Engineer: An isoleucine lies on a strand in the middle of this site, with charged loops around it. The target is a winged helix-turn-helix domain-containing protein from Vibrio, possibly just one domain of it, and the binder is a nanobody.

The target sequence is: PLFRSYITKSFSPRELLARIKTILRRSHVSSSTKLARKIRFGEWQIDTVTRQLIHIPSHAIKQLSGADLTLLSLFVSNSESILSRDDIAREIWGREADPLERGIDVQISRLRHHLEDKDRSLIITVRNKGYMLTTQAQYE

The starting nanobody is: EVQLVESGGGVVQPGGSLRLSCVASRISLSENNMAWYRQTPGNQRDWLATILDTGGTRYADSVKGRFTVSRDNAKNTVYLQMNSLRPEDTALYYCRDLDDDYWGQGTLVTVSS

Backbone model:
Amino acid sequence: PLFRSYITKSFSPRELLARIKTILRRSHVSSSTKLARKIRFGEWQIDTVTRQLIHIPSHAIKQLSGADLTLLSLFVSNSESILSRDDIAREIWGREADPLERGIDVQISRLRHHLEDKDRSLIITVRNKGYMLTTQAQYE
Amino acid sequence: EVQLVESGGGVVQPGGSLRLSCVASRISLSENNMAWYRQTPGNQRDWLATILDTGGTRYADSVKGRFTVSRDNAKNTVYLQMNSLRPEDTALYYCRDLDDDYWGQGTLVTVSS
Repeated sequence: PLFRSYITKSFSPRELLARIKTILRRSHVSSSTKLARKIRFGEWQIDTVTRQLIHIPSHAIKQLSGADLTLLSLFVSNSESILSRDDIAREIWGREADPLERGIDVQISRLRHHLEDKDRSLIITVRNKGYMLTTQAQYE
Repeated sequence: EVQLVESGGGVVQPGGSLRLSCVASRISLSENNMAWYRQTPGNQRDWLATILDTGGTRYADSVKGRFTVSRDNAKNTVYLQMNSLRPEDTALYYCRDLDDDYWGQGTLVTVSS
């Protein structure tokens, strides 16, 4: 089977993220009838127009900071793929991660908190490599 | 070379059960995050379940309550117990080592009346 080529071979994290950013940008511009779609992953949904995180079972709404939304968008656009600390740092801070810096780990911890991911099973840590969102994203 | 080998697939009636096994050689699964996926022809593969190195588990909504992932580190094996099977569960099932990105060859599950 060739399913690996469908998921990981053709896209760098940056290319996939650029596509997601384009969709999100169009959603903010489009206050008309043609709105960008919601993105579902696990029990959560991002409303790309309102920039809200919605817990589907409870309908609870959380407003994310710009940084938290940026990080979440990076994971969603690269679901099921490992994102290195450098990948994350480039997206959030525009630079590669300092090896001694723990700021990325703090950002991940904050995102996990918003996603109620206490057991770290939604965004997993891959030792010595980075982090991964383990669920698929569904674009509606 | 590192290998993940799935087994336990087969033909089963709707409502039936199957237990899939994923045995690793030349790597230890005890410290790795593992997952199960499935794929139907012409579609992207779907994530089904994850079992963490710590033992925590997570499931896709489509299988929650029906499928259970577990591991036996002494046997270097991860299992997927599938209950209450439906025709739409017919697929090729894969295990994956998330840490090192190894995939098995797949085992076919067919659910038909």

How do they meet?

Analyst: That isoleucine is I124, numbering each chain sequentially rather than by an antibody scheme. Every structure and binding effect here is calculated, and none is measured. The binder's N33, L52 and L98 gather around I124. Its CDR1 reaches the target's R127, CDR2 lies along S121 and L122, and CDR3 meets E80, V126, K129 and M132. The framework also takes part, with Y37 at the target's E80, W47 at T135 and K64 at E43.

Engineer: Each candidate makes a swap in the running best, initially the starting design. What does Y102H do in the binder's CDR3?

Analyst: It underperforms in silico. Y102 has no consistent contact with the target, and the histidine version cannot be placed with confidence, so the contacts offer no explanation. The tyrosine may support the nanobody's own loop, but that is a guess.

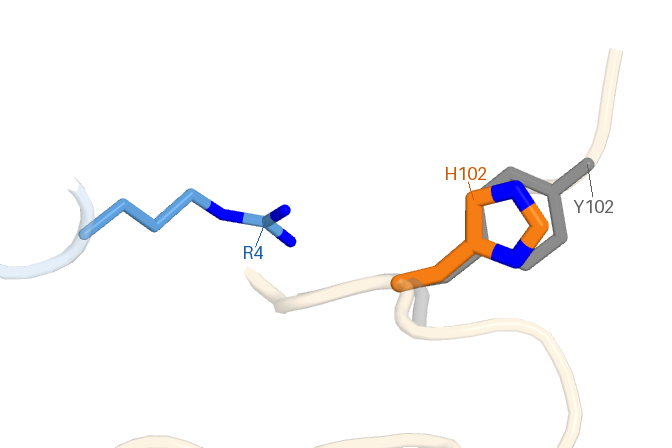
Y102H overlaid on the earlier design's pose near target R4, with the old side chain gray, the new one orange and target residues blue. Each close-up shows one of several predicted models, with close polar atoms joined by dashes; the text follows the consensus of the predictions, so the two can differ.

Engineer: What about R96Y, near the base of the same loop?

Analyst: The calculation disfavors it. The binder's R96 donates a hydrogen bond to the backbone of the target's E80. Arginine is long and flexible, with a tip well suited to a carbonyl oxygen, and a stiff tyrosine probably cannot reproduce that geometry. The candidate has no reliable pose to confirm this.

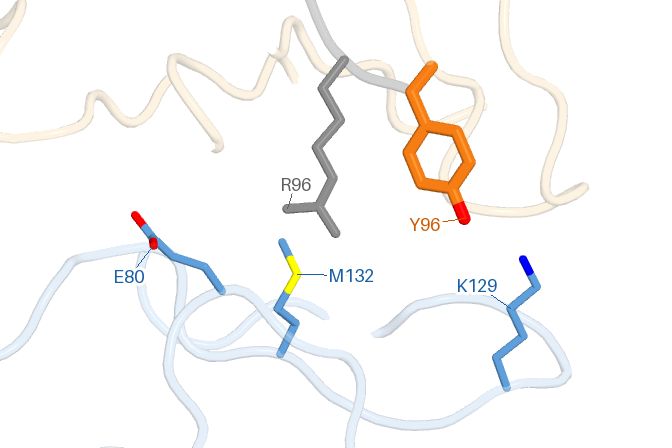
R96Y with target residues E80, K129 and M132.

Engineer: And E31Y, over in CDR1?

Analyst: That swap is predicted to weaken binding. The binder's E31 forms a salt bridge with the target's R127. Tyrosine can stack against arginine, but it gives up the negative charge, which may be the cost here. Where the tyrosine would sit remains uncertain.

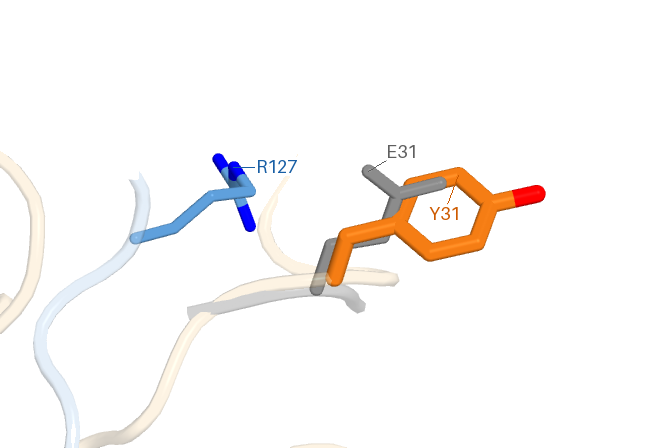
E31Y beside target R127.

Engineer: How does L98A fare in CDR3?

Analyst: It is inferior by the score. The binder's L98 rests against the target's I124 and M132, a nonpolar patch in a largely polar site. Alanine is presumably too short to cover it, though this candidate yields no trustworthy arrangement to inspect.

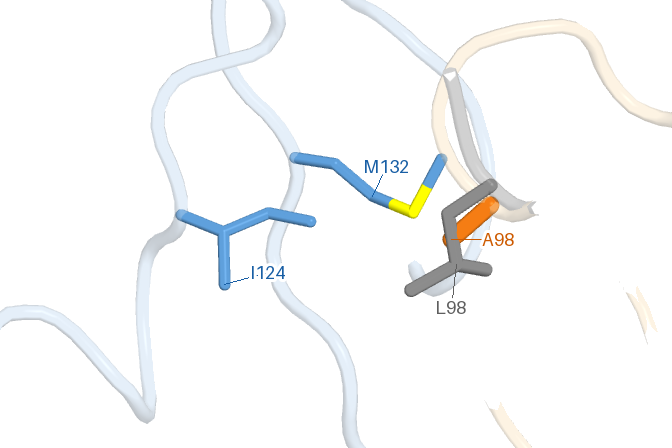
L98A overlaid on the earlier design's pose, with target I124 and M132.

Engineer: What happens with L52E in CDR2?

Analyst: The modelled interaction gets weaker. The binder's L52 lies against the target's S121 and I124. Glutamate would bring a charge next to that isoleucine and near the acidic D119, a plausible penalty. With the new pose unresolved, that is only an inference.

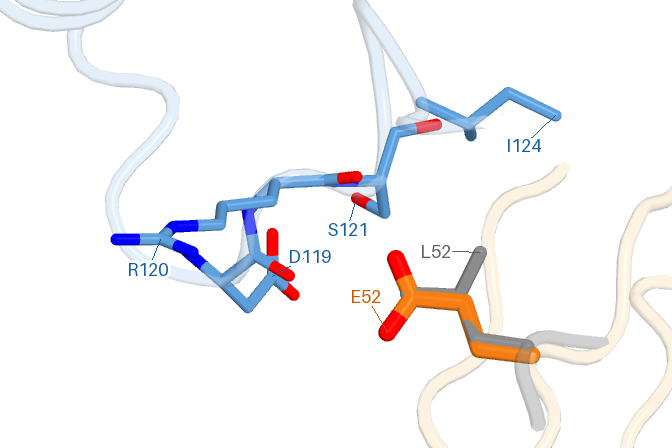
L52E overlaid on the earlier design's pose, with target D119, R120, S121 and I124.

Engineer: And L52F, at the same position?

Analyst: It also underperforms in silico, again without a dependable pose. Phenylalanine keeps leucine's nonpolar character but adds a broad, rigid ring. The space beside the target's S121 and I124 may be too tight for it. Leucine stays for now.

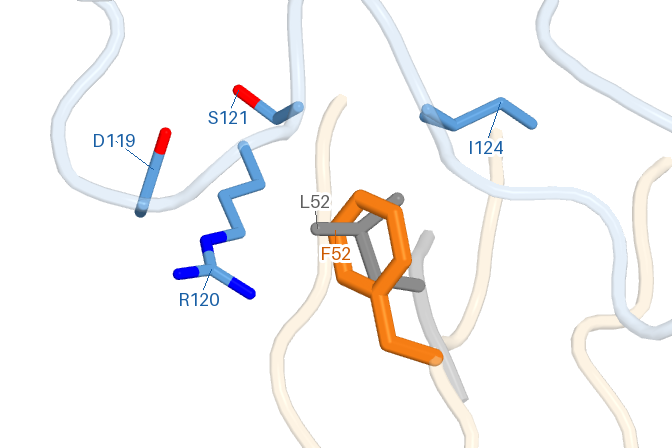
L52F with target D119, R120, S121 and I124.

Engineer: What does T57S do, further along CDR2?

Analyst: The calculation favors it, and it becomes the running best. Threonine and serine both only graze the target's D119 and S121. The swap removes a methyl group and keeps the hydroxyl, and nothing in the contacts accounts for the gain.

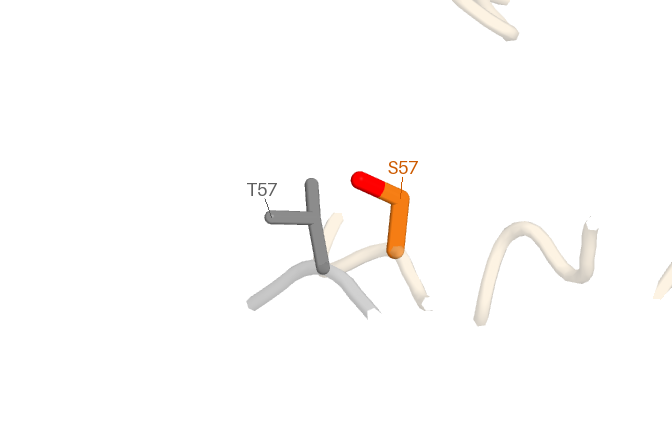
T57S, with no target residue close enough to be drawn.

Engineer: With serine there, what about S57G?

Analyst: The modelled interaction gets much weaker, and the complex no longer has a convincing pose. Since the binder's S57 hardly reaches the target, lost contact is an unlikely cause. Glycine frees the backbone and might unsettle CDR2, including the neighboring R58. S57 is retained.

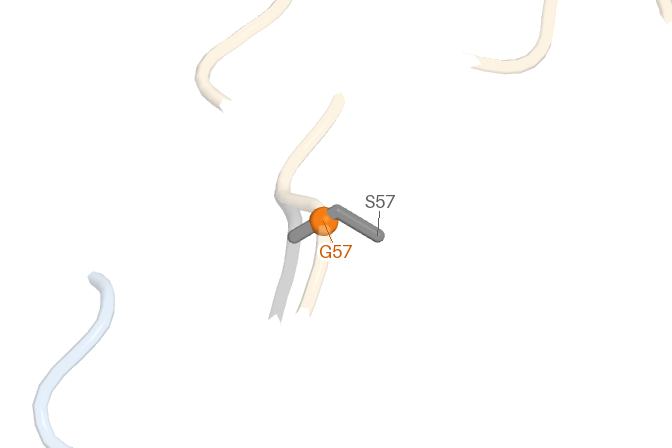
S57G overlaid on the earlier design's pose, with no target residue close enough to be drawn.

Engineer: How does L52V compare with the running best?

Analyst: It is superior by the score and is carried forward alongside S57. Valine touches the same target residues as leucine, S121 and I124, but the binder shifts its position. A shorter side chain, branched close to the backbone, may let CDR2 settle more comfortably. That would fit the poorer results for the longer glutamate and the bulkier phenylalanine.

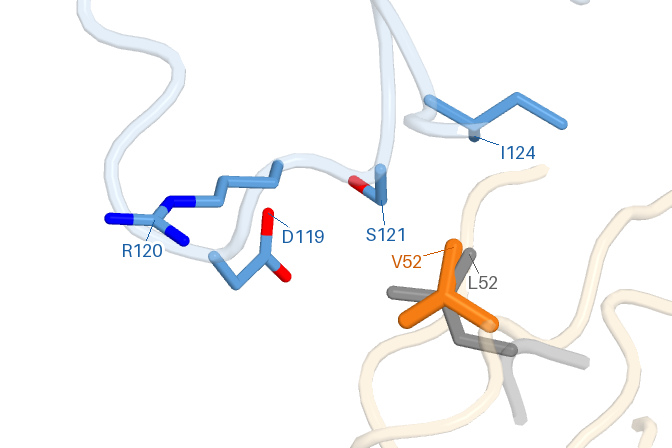
L52V with target D119, R120, S121 and I124.

Engineer: Back in CDR3, what does D99E do?

Analyst: It is predicted to weaken binding. The binder's D99 sits against the target's V126 and makes a backbone hydrogen bond to K129. Glutamate keeps that bond and adds one to the backbone of R127, but leaves V126, and the pose moves. The binder's T54 gains a hydrogen bond to the backbone of the target's D119. Meanwhile the binder's E31 loses its salt bridge to R127, and its R45 and W47 lose their contacts with the target's Q136. One extra methylene seems to cost more across the interface than it gains.

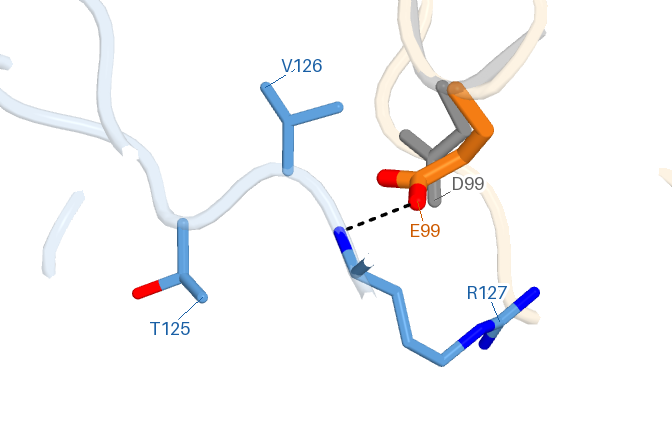
D99E with the old binder overlaid on the new pose, showing target T125, V126 and R127.

Engineer: And T54I in CDR2?

Analyst: That candidate is inferior by the score. The binder's T54 only brushes the target's D119, and isoleucine brushes D119 and R120. Such faint contacts explain little, although a greasy side chain beside charged residues may be less suitable than one with a hydroxyl.

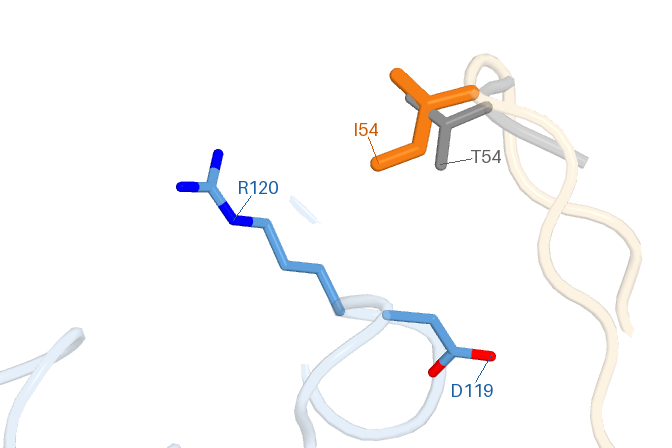
T54I near target D119 and R120.

Engineer: What does L98A do now that the binder carries V52 and S57?

Analyst: It underperforms by a wide margin in silico. This time there is a pose to read. Leucine presses against the target's I124 and M132, whereas alanine only skims those residues, I82 and V126. That supports the idea that the patch needs a side chain long enough to fill it.

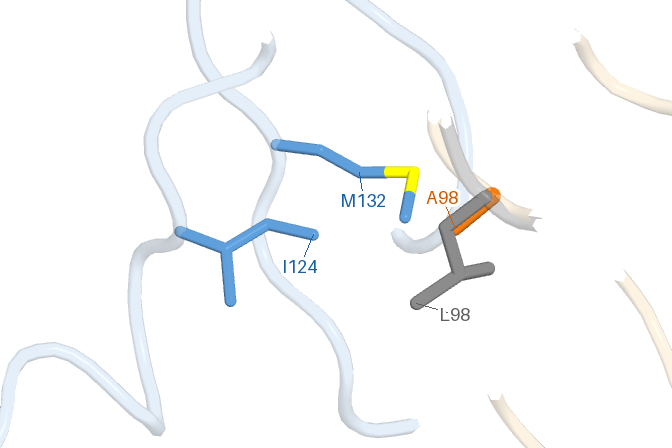
L98A with the old binder overlaid on the new pose, showing target I124 and M132.

Engineer: What about L98E?

Analyst: It is disfavored by the calculation, and the nanobody docks differently. Instead of meeting I124 and M132, the glutamate forms a salt bridge with the target's R95, lies against W93 and makes backbone hydrogen bonds to W93 and Q107. It also comes near the like charge of the target's E101. These contacts belong to another binding mode, so they do not strengthen the original one. The nonpolar patch probably tolerates a charge poorly.

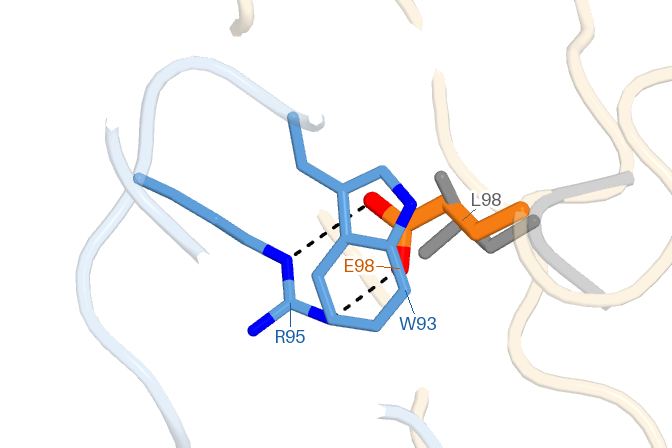
L98E with the old binder overlaid on the new pose, showing target W93 and R95.

Engineer: How does D99Y turn out?

Analyst: The modelled interaction gets far weaker, with no settled placement for the binder. Tyrosine could in principle keep aspartate's backbone hydrogen bond to the target's K129, but its ring needs much more room beside V126. Together with the glutamate result, this suggests that the position suits a short side chain.

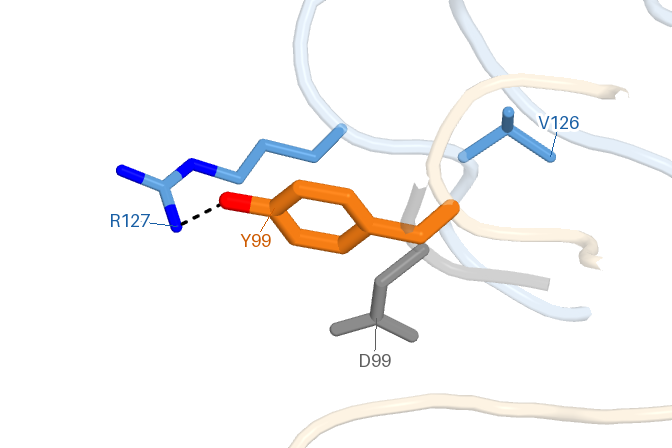
D99Y with target V126 and R127.

Engineer: What does V52T do in CDR2?

Analyst: It outperforms the running best in silico and takes its place, still carrying S57. Threonine has roughly valine's shape, with a hydroxyl replacing a methyl. It stays against the target's S121 but no longer leans on I124. Elsewhere, the binder's E31 gains close contact with R127, and its T50 gains a hydrogen bond to the target's T134. The benefit may come from these adjustments, and compact shape appears to matter more at position 52 than greasiness.

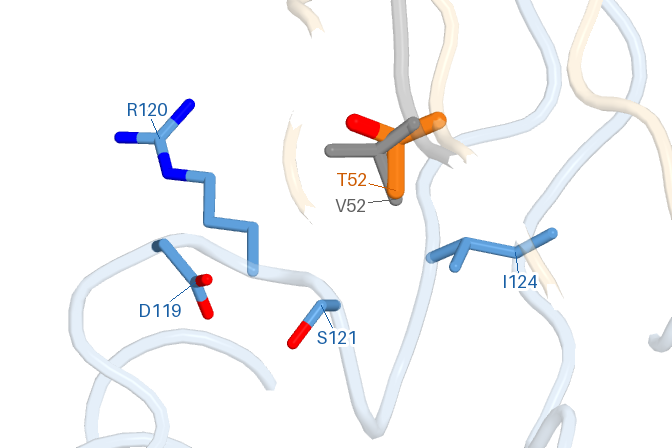
V52T with target D119, R120, S121 and I124.

Engineer: And R58H, in the same loop?

Analyst: It is predicted to weaken binding sharply. In the running best, the binder's R58 forms salt bridges with the target's D117 and D119, hydrogen-bonds to S121, and lies along S121, L122 and T135. Histidine, shorter and mostly neutral, keeps only the packing against S121 and L122. The binder's D61 also ends up near the target's E43, pairing like charges. The acidic loop appears to need arginine's reach and positive charge.

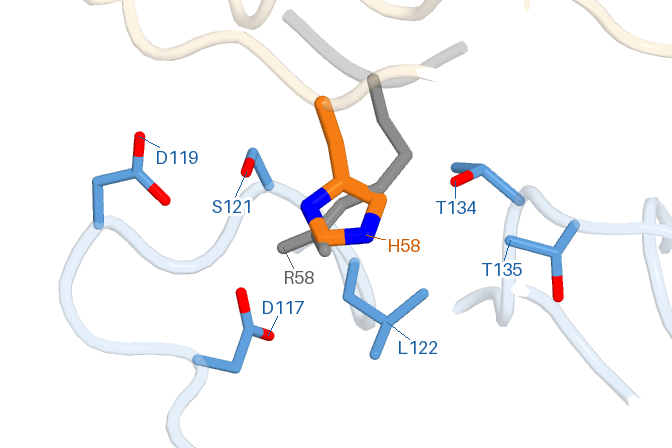
R58H with target D117, D119, S121, L122, T134 and T135.

Engineer: What comes of D100N in CDR3?

Analyst: The score is essentially unchanged, and the running best keeps D100. Aspartate's salt bridge with the target's K129 becomes a hydrogen bond from asparagine. A neutral polar partner of the same size seems to serve that lysine about equally well.

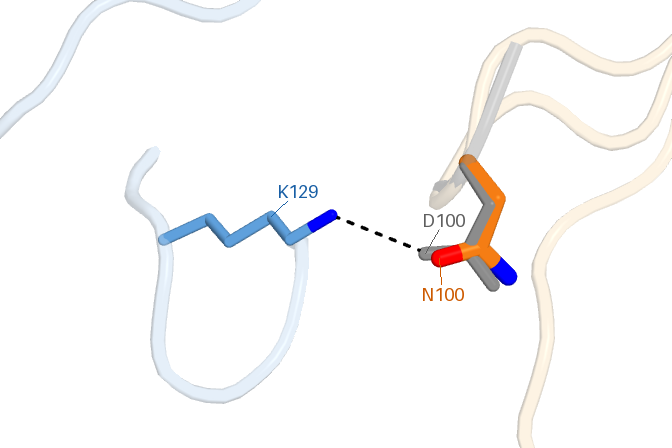
D100N with the old binder overlaid on the new pose, showing target K129.

Engineer: And L98W?

Analyst: The calculation strongly disfavors it. Tryptophan keeps leucine's contacts with the target's I124 and M132 and extends to T134. The binder's R58 gains hydrogen bonds to T134 and the backbone of S121. However, the binder's W47 comes away from T134 and T135, and its T50 loses the hydrogen bond to T134. The large ring probably crowds out those framework and CDR2 contacts. Leucine beats the smaller, the charged and the larger replacement.

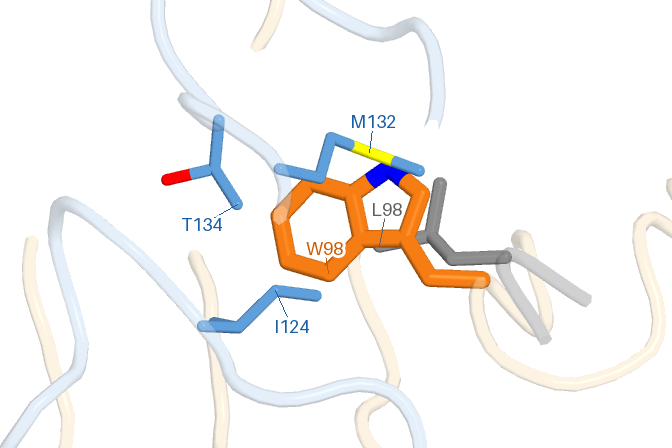
L98W with target I124, M132 and T134.

Engineer: Which design comes out best overall?

Analyst: The one carrying L52T/T57S, with position 52 reached by way of valine. It is far superior to the start by the score, and its interface is predicted with confidence.

Its sequence is: EVQLVESGGGVVQPGGSLRLSCVASRISLSENNMAWYRQTPGNQRDWLATITDTGGSRYADSVKGRFTVSRDNAKNTVYLQMNSLRPEDTALYYCRDLDDDYWGQGTLVTVSS

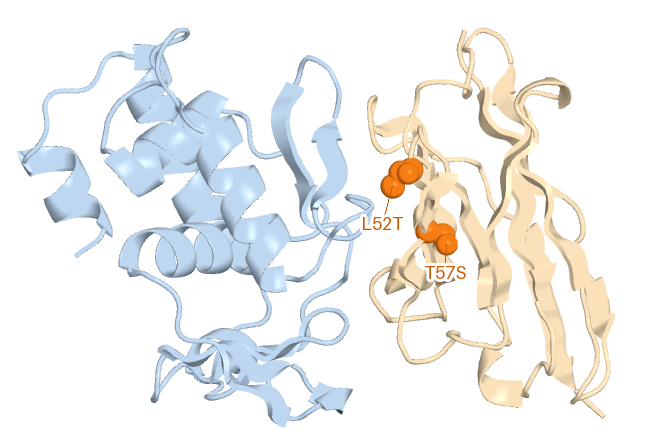
The whole final complex, with the target pale blue, the binder pale orange and the side chains changed by L52T/T57S as orange spheres.

Engineer: So what does this target want from a binder?

Analyst: The predictions favor a medium-sized nonpolar side chain, L98, over the target's I124 and M132, and a long positive one, R58, at D117, D119 and S121. In CDR2 they favor compact threonine at 52 and serine at 57, though the serine's advantage is unexplained. They also favor keeping E31 by the target's R127, R96 at the E80 backbone and a short D99 against V126. Opposite K129, aspartate and asparagine do about equally well at 100.

The binder's N33, Y37, W47, T50 and K64 complete the modelled interface, meeting the target's I124 and T125, E80, T134 through Q136, and E43, but no swap tests them.

The calculations argue against shrinking, charging or enlarging L98, lengthening D99, putting histidine at 58, or placing a ring or an acid at 52. They also disfavor glycine at 57, isoleucine at 54 and histidine at 102, although those positions have little or no contact with the target. A new contact is expected to help only if the rest of the interface holds.